Fitting a helical minibinder to FlgN from Rhodoblastus

A long hydrophobic surface edged with charges poses two chemical problems at once: a binder must match its contours with nonpolar side chains, and must leave nearby polar groups a partner or access to water. The helices of the flagellar protein FlgN from Rhodoblastus presented such a surface. All structures and binding effects described here came from prediction, and none was measured.

Target sequence: MTHSNVQSARALSQVNVHAAFADVISRVESIIEQETALLRENRAVHLVEFNTRKQQSLLELNRILRSFSHADLKSVDRAGVSRLMEKLEANRDALAHHLRAMDEISSLVSRAMQEAESDGTYGRGGV

Starting binder sequence: SSPRRFVQAFQESLFDFIKRHLHRAFEKGNFRKVVKILILALQALDIIVTAVQDGSMSPEELRDFISRFKERLREVFEDEDDD

Structure prediction before any mutation:
């Protein structure tokens, strides 16, 4: 029953959590880079395979969150998180281009059908 | 009114929100909040990828997305100690 043993065990656990976090962040960065490249090449048919890998990474992050409930560490891999955020922004931009194109077509069709059901001619605001 | 234009605007606002709160979490040294914010970002992108694969997002899918997103957002602030 010594406070020293508790401190040592907690310190080793925190180091292991940091290593696990860095590994997950690096893996997620790689997954996102590959997905973004596919999106830019218009090869969206392979996105399903990346969904599974992302879900595994989310499970790992949740486990880290539960294991690290009391730590407040200033030495966390900020550079790694920043790189991941840059890759997530690039991925968002690639996804937005795909979604925007499909959304515009679907919106135009939906609006046309709605207007046709409303009065069957062109829109004269408020009519 | 198109749910897709809402999703587009929301996506852009989402990443501004994520970056601000991530920066704040780093400044305070709050590792748990950093992890929670990253989970939020990854889950939000996963839902958007699903919409890309399906070619559109129905009103039901949008409602489900917003509901789950609000729950995750609440979890990010659940342990907030800066009241």
């Amino acid at each position: 029953m010594t406070h020293s043993n508790v401190q040592s065990a907690r310190a080793l656990s925190q180091v292991n959590v940091h290593a696990a976090f860095a590994d997950v962040i690096s893996r997620v960065e790689s997954i996102i880079e590959q997905e973004t490249a596919l999106l830019r090449e218009n090869r969206a048919v392979h996105l399903v395979e990346f969904n599974t890998r992302k879900q595994q990474s989310l499970l790992e992050l949740n486990r880290i969150l539960r294991s690290f409930s009391h730590a407040d560490l200033k030495s966390v891999d900020r550079a790694g998180v920043s790189r991941l955020m840059e890759k997530l922004e690039a991925n968002r931009d690639a996804l937005a281009h795909h979604l925007r194109a499909m959304d515009e077509i679907s919106s135009l069709v939906s609006r046309a059908m709605q207007e046709a059901e409303s009065d069957g001619t062109y829109g004269r605001g408020g009519v | 009114s198109s749910p897709r234009r809402f999703v587009q605007a929301f996506q852009e606002s989402l990443f501004d929100f994520i970056k601000r709160h991530l920066h704040r979490a780093f400044e305070k040294g709050n590792f748990r909040k950093v992890v929670k914010i990253l989970i939020l970002a990854l889950q939000a992108l996963d839902i958007i990828v699903t919409a890309v694969q399906d070619g559109s997002m129905s009103p039901e899918e949008l409602r489900d997305f917003i509901s789950r997103f609000k729950e995750r957002l609440r979890e990010v602030f659940e342990d907030e100690d800066d009241d």

The binder met the target with its first two helices. Every replacement was in the binder, and each variant was compared with the parent, the best design up to that point. The starting design was the first parent.

Lys36Ser + Gln43Ile altered second-helix residues that lay against target Leu65 and Leu58, respectively. The result was a predicted loss. Both new side chains only grazed those leucines, suggesting that the long stems of lysine and glutamine had supplied useful nonpolar contact.

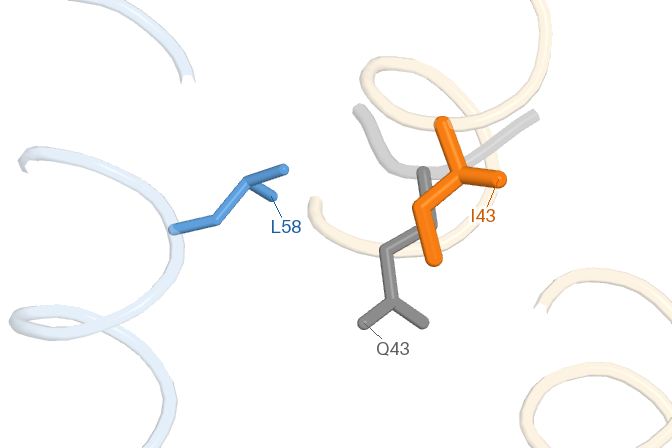
Gln43Ile beside target Leu58, with the old side chain gray, the new one orange and target residues blue, as in all close-ups. Throughout, dashed lines are the polar contacts of just the one model drawn; the description keeps to bonds found in a majority of the models.

In Gln11Arg + Leu45His, the first-helix glutamine had hydrogen-bonded to the backbone of target Arg92, while the second-helix leucine touched target Leu88 and Arg92. Predicted binding was essentially unchanged, and the parent stayed. The histidine formed hydrogen bonds to target Glu35, Lys54 and Asn91, but the new arginine brought positive charge close to Arg92. These effects may have cancelled.

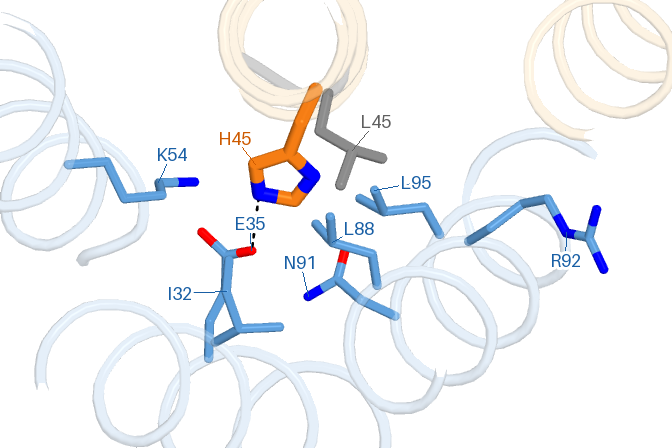
Leu45His with target Ile32, Glu35, Lys54, Leu88, Asn91, Arg92 and Leu95.

Arg32Lys + Val35Ala changed the start of the second helix. The arginine had hydrogen-bonded to the backbone of target Leu65, and the valine had nestled among target Phe21, Leu61 and Leu65. A large predicted loss followed, and the binder shifted. Lysine lacked the hydrogen bond and alanine reached only Leu65, so both polar anchoring and hydrophobic filling probably suffered.

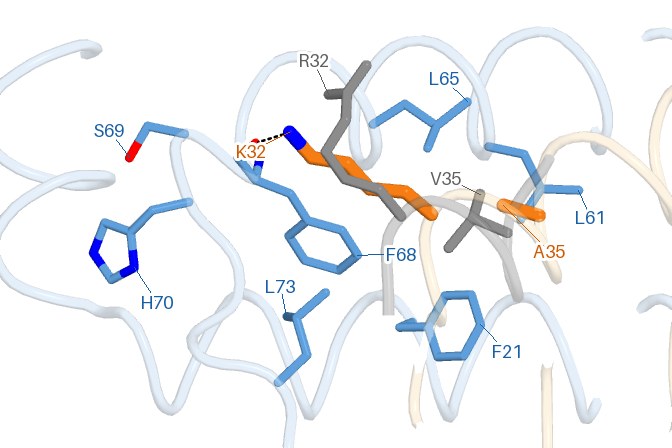
Arg32Lys + Val35Ala with target Phe21, Leu61, Leu65, Phe68, Ser69, His70 and Leu73.

Leu22Ala + Val52Met replaced a first-helix contact with target Val81 and Met85 and a second-helix contact with target Leu95, His98 and Leu99. This pair produced a large predicted loss. Methionine kept the valine's partners, whereas alanine scarcely reached Met85, and in the shifted complex binder Phe15 and Ile18 also left that residue. Lost hydrophobic bulk was a plausible cause, although crowding by methionine could not be excluded.

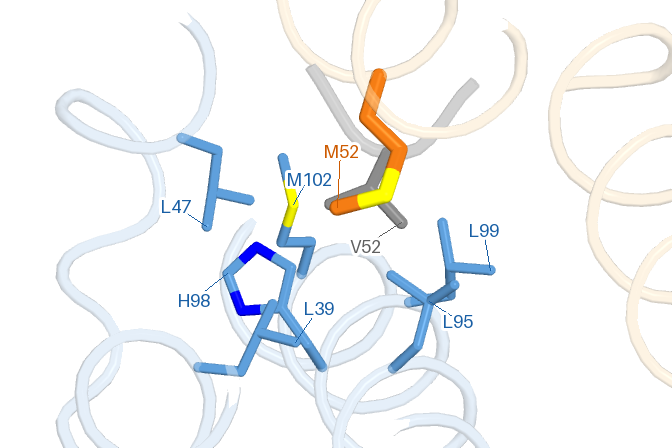
Val52Met with target Leu39, Leu47, Leu95, His98, Leu99 and Met102.

Phe31Arg + Asp46Asn involved opposite ends of the second helix. The ring had sat among target Val17, Phe21, Ile64, Phe68 and Val76, and the aspartate had hydrogen-bonded to target Gln55. The prediction hardly moved, leaving the parent in place. Arginine lay along the target loop and bonded to the Val76 backbone, while asparagine bonded to target Asn51 and Lys54. New polar contacts perhaps compensated for the missing ring.

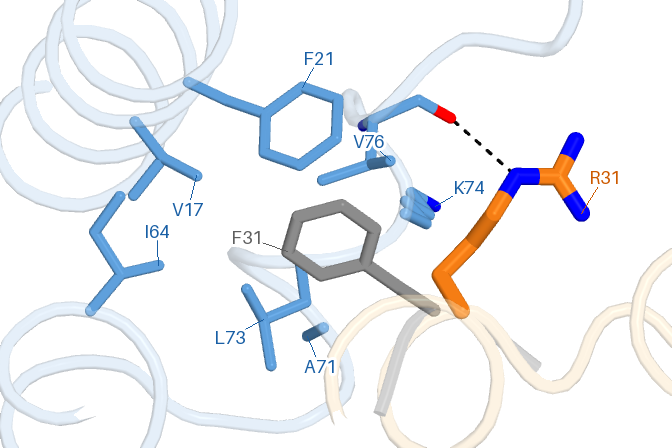
Phe31Arg with target Val17, Phe21, Ile64, Ala71, Leu73, Lys74 and Val76.

Phe31Val + Gly55Ile + Ser56Asn changed the same ring and two binder loop residues, of which only the glycine brushed the target, at Met102. The combination gave a predicted loss. Valine touched target Phe68, Leu73 and Val76 but missed the helical side of the pocket, and neither new loop residue found a steady partner. Poorer filling or the removal of a flexible glycine could have been responsible.

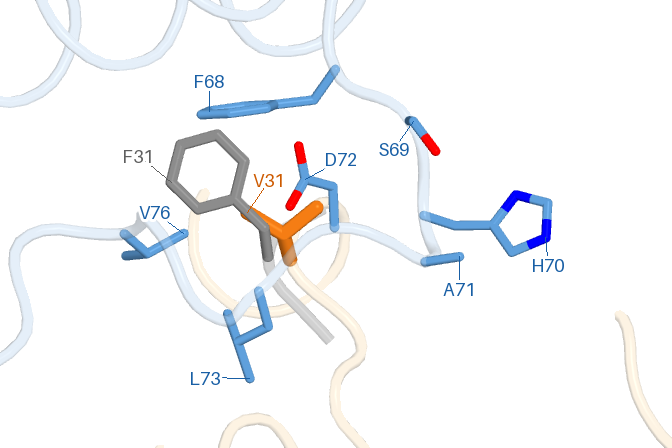
Phe31Val with the target loop residues Phe68 to Leu73 and Val76.

Arg4Ala + Lys36Glu + Leu42Met replaced a first-helix salt bridge to target Asp103 and second-helix contacts with target Leu65 (the lysine) and Val28 and Leu58 (the leucine). There was a predicted loss. Alanine touched target Leu99, glutamate stayed against Leu65, and methionine additionally reached target Leu88. The salt bridge vanished, as did the hydrogen bond from binder Asp46 to target Gln55, but no single cause could be separated.

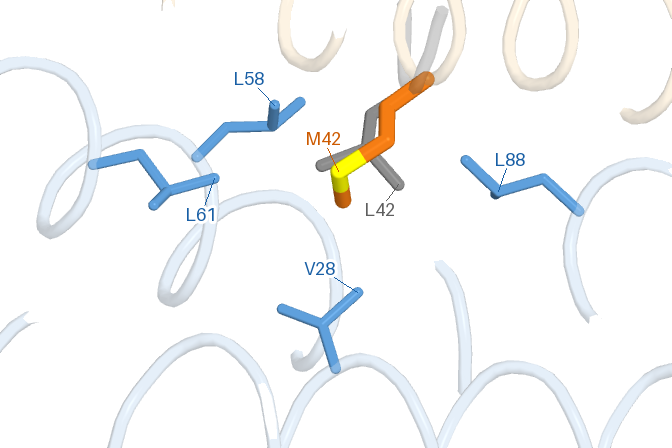
Leu42Met with target Val28, Leu58, Leu61 and Leu88.

Arg4Ser + Phe31Met again altered the partner of target Asp103 and the ring beside target Phe21. Binding was predicted to be about level, so the parent was retained. The binder shifted, serine made no lasting contact, and methionine rested against target Leu73, Val76 and Arg78. Apparently neither the salt bridge nor the ring was indispensable.

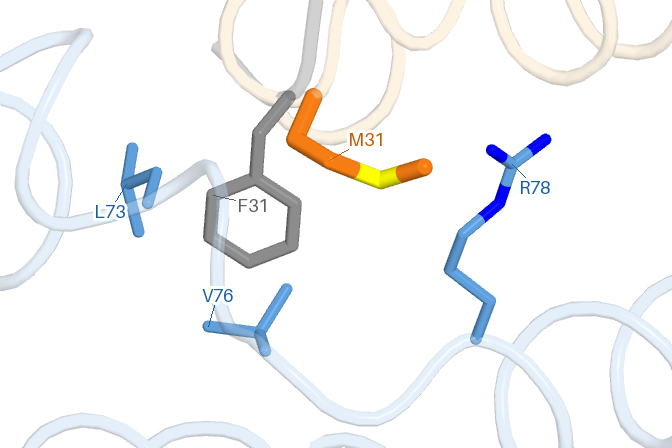
Phe31Met with target Leu73, Val76 and Arg78, the old binder superimposed on the new pose.

Glu12Arg + Phe15Asn + Lys28Arg lay entirely in the first helix. The glutamate had skimmed target Arg92, the phenylalanine had covered target Met85, Leu88, Glu89 and Arg92, and the lysine had no steady partner. A predicted loss resulted. Neither new arginine engaged the target. Asparagine hydrogen-bonded to Glu89 and Arg92 but abandoned Met85 and Leu88, probably a poor exchange because exposed hydrogen bonds compete with water.

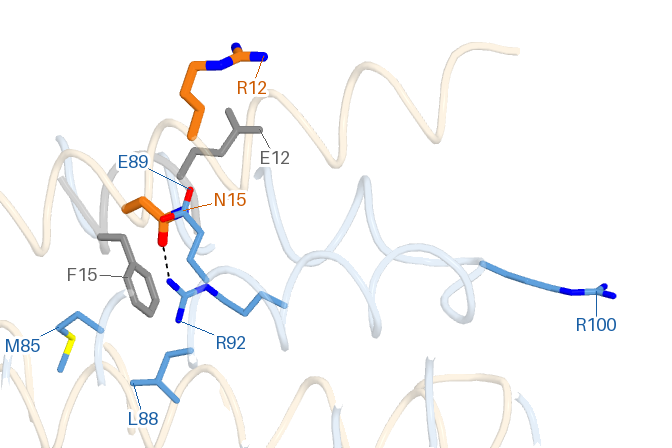
Phe15Asn + Glu12Arg with target Met85, Leu88, Glu89, Arg92 and Arg100.

Gln8Ile + Glu12Ala changed a first-helix glutamine with no stable target contact and the glutamate at the fringe of target Arg92. This variant showed a predicted gain and became the parent. Isoleucine settled against target Leu99 and Arg100, alanine remained peripheral, and binder Gln11 hydrogen-bonded to the Arg92 side chain. Extended nonpolar contact was the likeliest explanation, though neither replacement was tried alone.

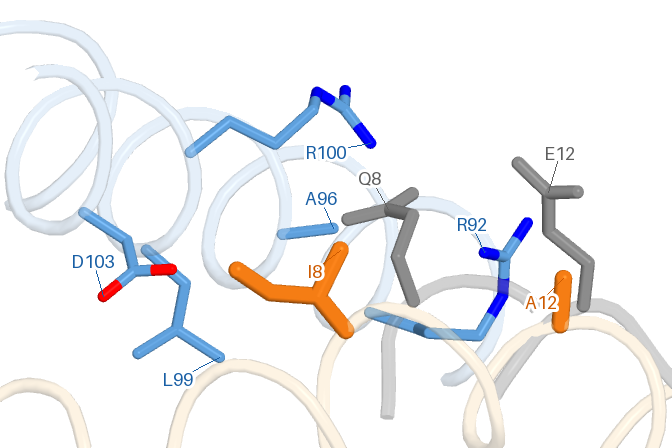
Gln8Ile + Glu12Ala with target Arg92, Ala96, Leu99, Arg100 and Asp103.

In the new parent, Lys19Arg + Gln43Asn replaced the residues resting on target Glu89 and Leu58, respectively. The predicted loss was large. Arginine formed a salt bridge with Glu89 and touched target Met85, but the shorter asparagine nearly lost Leu58, and binder Arg4 gave up its salt bridge. Reduced reach at position 43 may have contributed, although the contacts did not explain so large an effect.

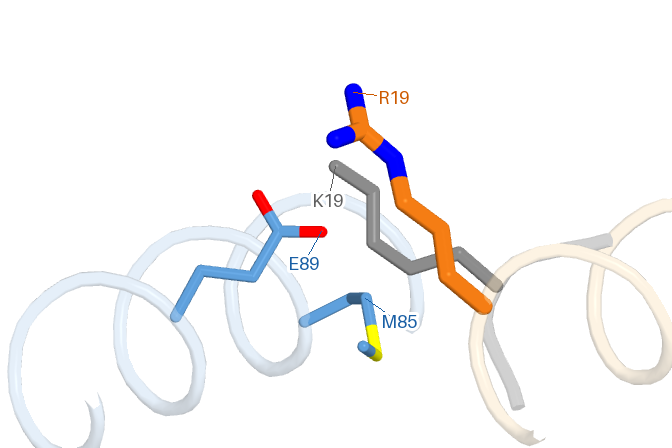
Lys19Arg with target Met85 and Glu89.

Phe31Leu + Ile39Arg altered the ring, now among target Phe21, Phe68, Leu73 and Val76, and a mid-helix isoleucine against target Leu61 and Asn62. The pair brought a predicted loss. Leucine kept the ring's partners. Arginine hydrogen-bonded to Asn62 but placed a charged side chain beside target Leu58 and Leu61, which may have been costly, and binder Gln43 lost its hold on Leu58.

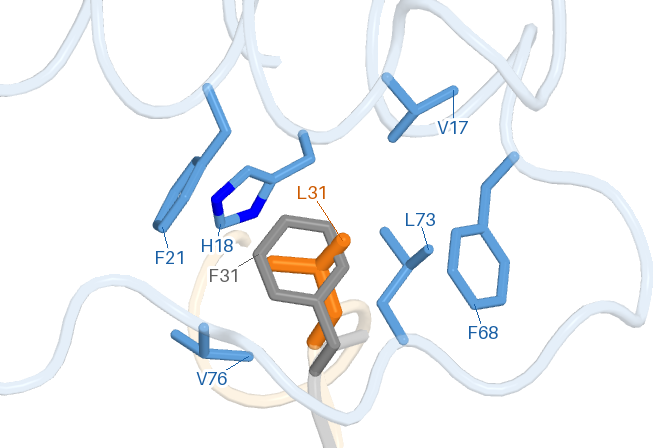
Phe31Leu with target Val17, His18, Phe21, Phe68, Leu73 and Val76.

Arg5His + Leu22Ile changed an arginine in glancing contact with target Asp103 and Ser107, and the leucine spanning target Val81 and Met85. This too gave a predicted loss. Histidine stayed marginal, while isoleucine left Met85 and only brushed Val81. Together with the earlier alanine, this suggested that position 22 needed leucine's reach, which an isomer branching nearer the backbone could not supply.

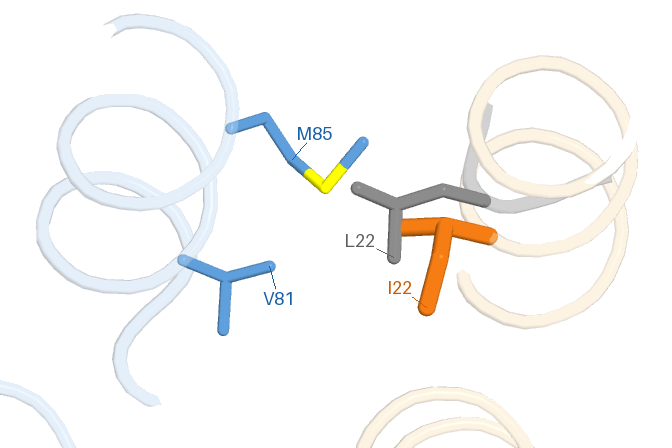
Leu22Ile with target Val81 and Met85.

Ile18Trp + Ala41Leu + Arg72Val involved all three binder helices. The isoleucine had lightly touched target Met85, the alanine had grazed target Leu88, and the arginine had no steady target contact. The outcome was a large predicted loss. Tryptophan and leucine both pressed against Leu88, valine remained uninvolved, and binder Leu38 parted from target Phe21. Added bulk converging on one spot probably disturbed the surrounding fit.

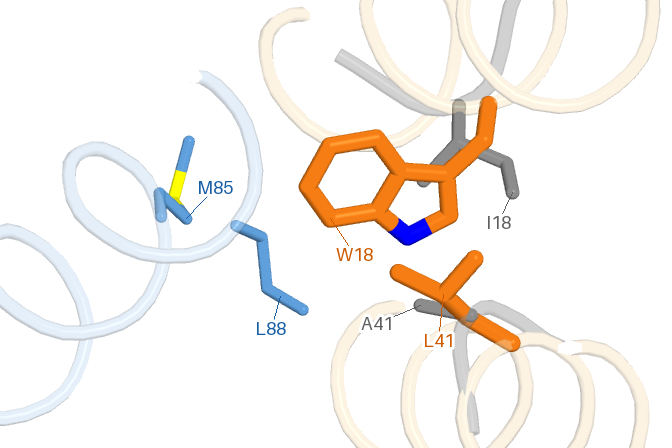
Ile18Trp + Ala41Leu with target Met85 and Leu88, the old binder superimposed on the new pose.

Phe15Pro + Phe26Trp + Gln43His replaced the ring over target Met85, Leu88 and Arg92, another against target Val76, Arg78 and Val81, and the glutamine beside target Leu58. Predicted binding suffered a large loss. Tryptophan and histidine kept the old partners, but proline retained only Arg92 and the binder shifted. Proline was the chief suspect, since it removed hydrophobic cover and cannot donate a helical backbone hydrogen bond.

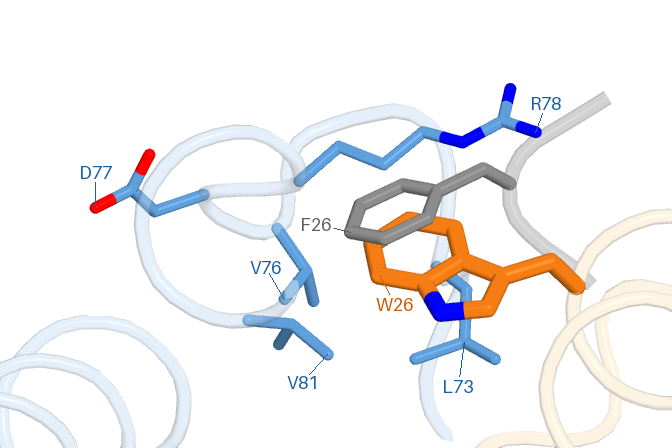
Phe26Trp with target Leu73, Val76, Asp77, Arg78 and Val81.

Ile39Leu + Arg72Asn changed the contact with target Leu61 and Asn62 and the unengaged third-helix arginine. A predicted loss ensued. Leucine kept those partners and added target Leu58, while asparagine made no steady contact. The binder shifted, however, and its Arg4 and Ile8 left target Leu99. Isoleucine's shape may have helped seat the helix, although an indirect effect from position 72 was also possible.

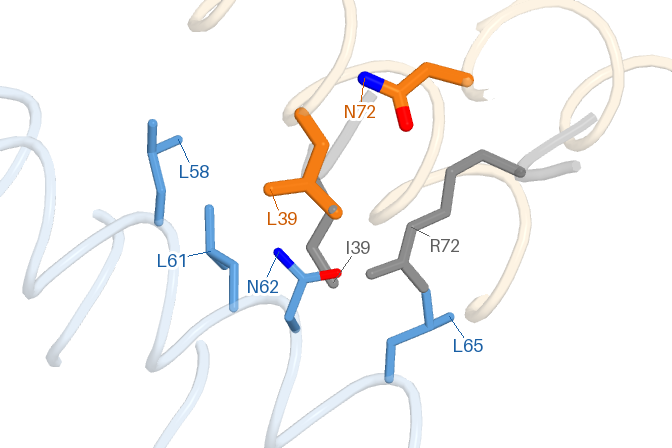
Ile39Leu + Arg72Asn with target Leu58, Leu61, Asn62 and Leu65.

Arg4Ala + Phe26Ile + Leu42Ile replaced the arginine engaging target Leu99 and Asp103, the ring against target Val76, Arg78 and Val81, and the leucine against target Val28 and Leu58. The three yielded a predicted gain and were carried forward. Alanine touched Leu99 and Asp103, Ile26 kept Arg78 and Val81, and Ile42 added target Leu88, while binder Arg5 now formed the salt bridge to Asp103. Better overall seating seemed the likeliest reason, since Arg4Ala and a Leu88 contact from position 42 had both appeared in an earlier predicted loss.

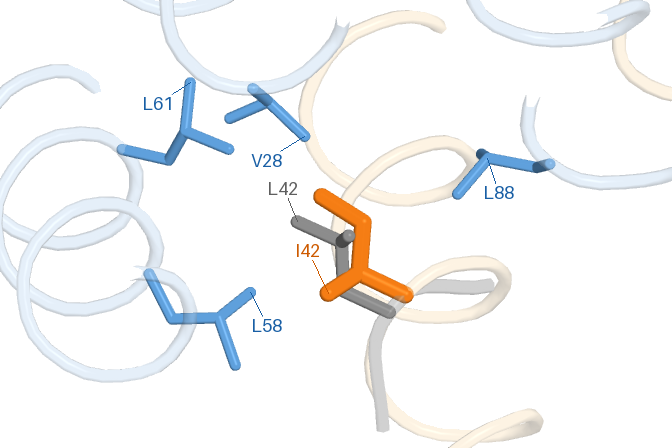
Leu42Ile with target Val28, Leu58, Leu61 and Leu88.

This variant was the best overall, carrying Arg4Ala + Gln8Ile + Glu12Ala + Phe26Ile + Leu42Ile. It showed a large predicted gain over the starting design, and its interface was modelled with confidence.

Final binder sequence: SSPARFVIAFQASLFDFIKRHLHRAIEKGNFRKVVKILILAIQALDIIVTAVQDGSMSPEELRDFISRFKERLREVFEDEDDD

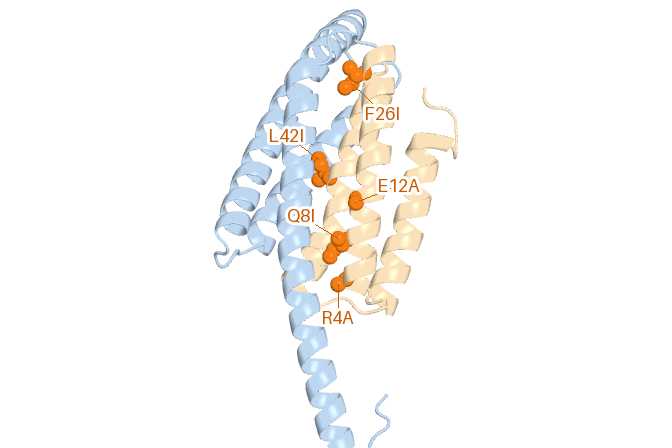
The final complex, with the target pale blue, the binder pale orange and side chains differing from the start as orange spheres.

For this target, the predictions favored a continuous, closely fitted hydrophobic face, although grouped replacements left each position's share uncertain. On the binder's first helix, that meant isoleucine at 8 against target Leu99, an aromatic ring at 15 over target Met85 and Leu88, leucine at 22 spanning target Val81 and Met85, and room for isoleucine at 26. On the second, it meant branched nonpolar residues at 35, 39 and 42 along target Phe21, Leu61, Leu58 and Val28, with valine at 52 near target Leu95. Long polar side chains suited the margins: binder Arg32 at the target Leu65 backbone, Lys36 and Gln43 along the exposed leucines, and Lys19 and Arg5 opposite target Glu89 and Asp103. Positions 4 and 31 allowed some latitude. The predictions argued against shortening side chains at 15, 22, 35 or 43, placing charge at 39, enlarging 18 and 41 together, or putting proline in the middle of the first helix.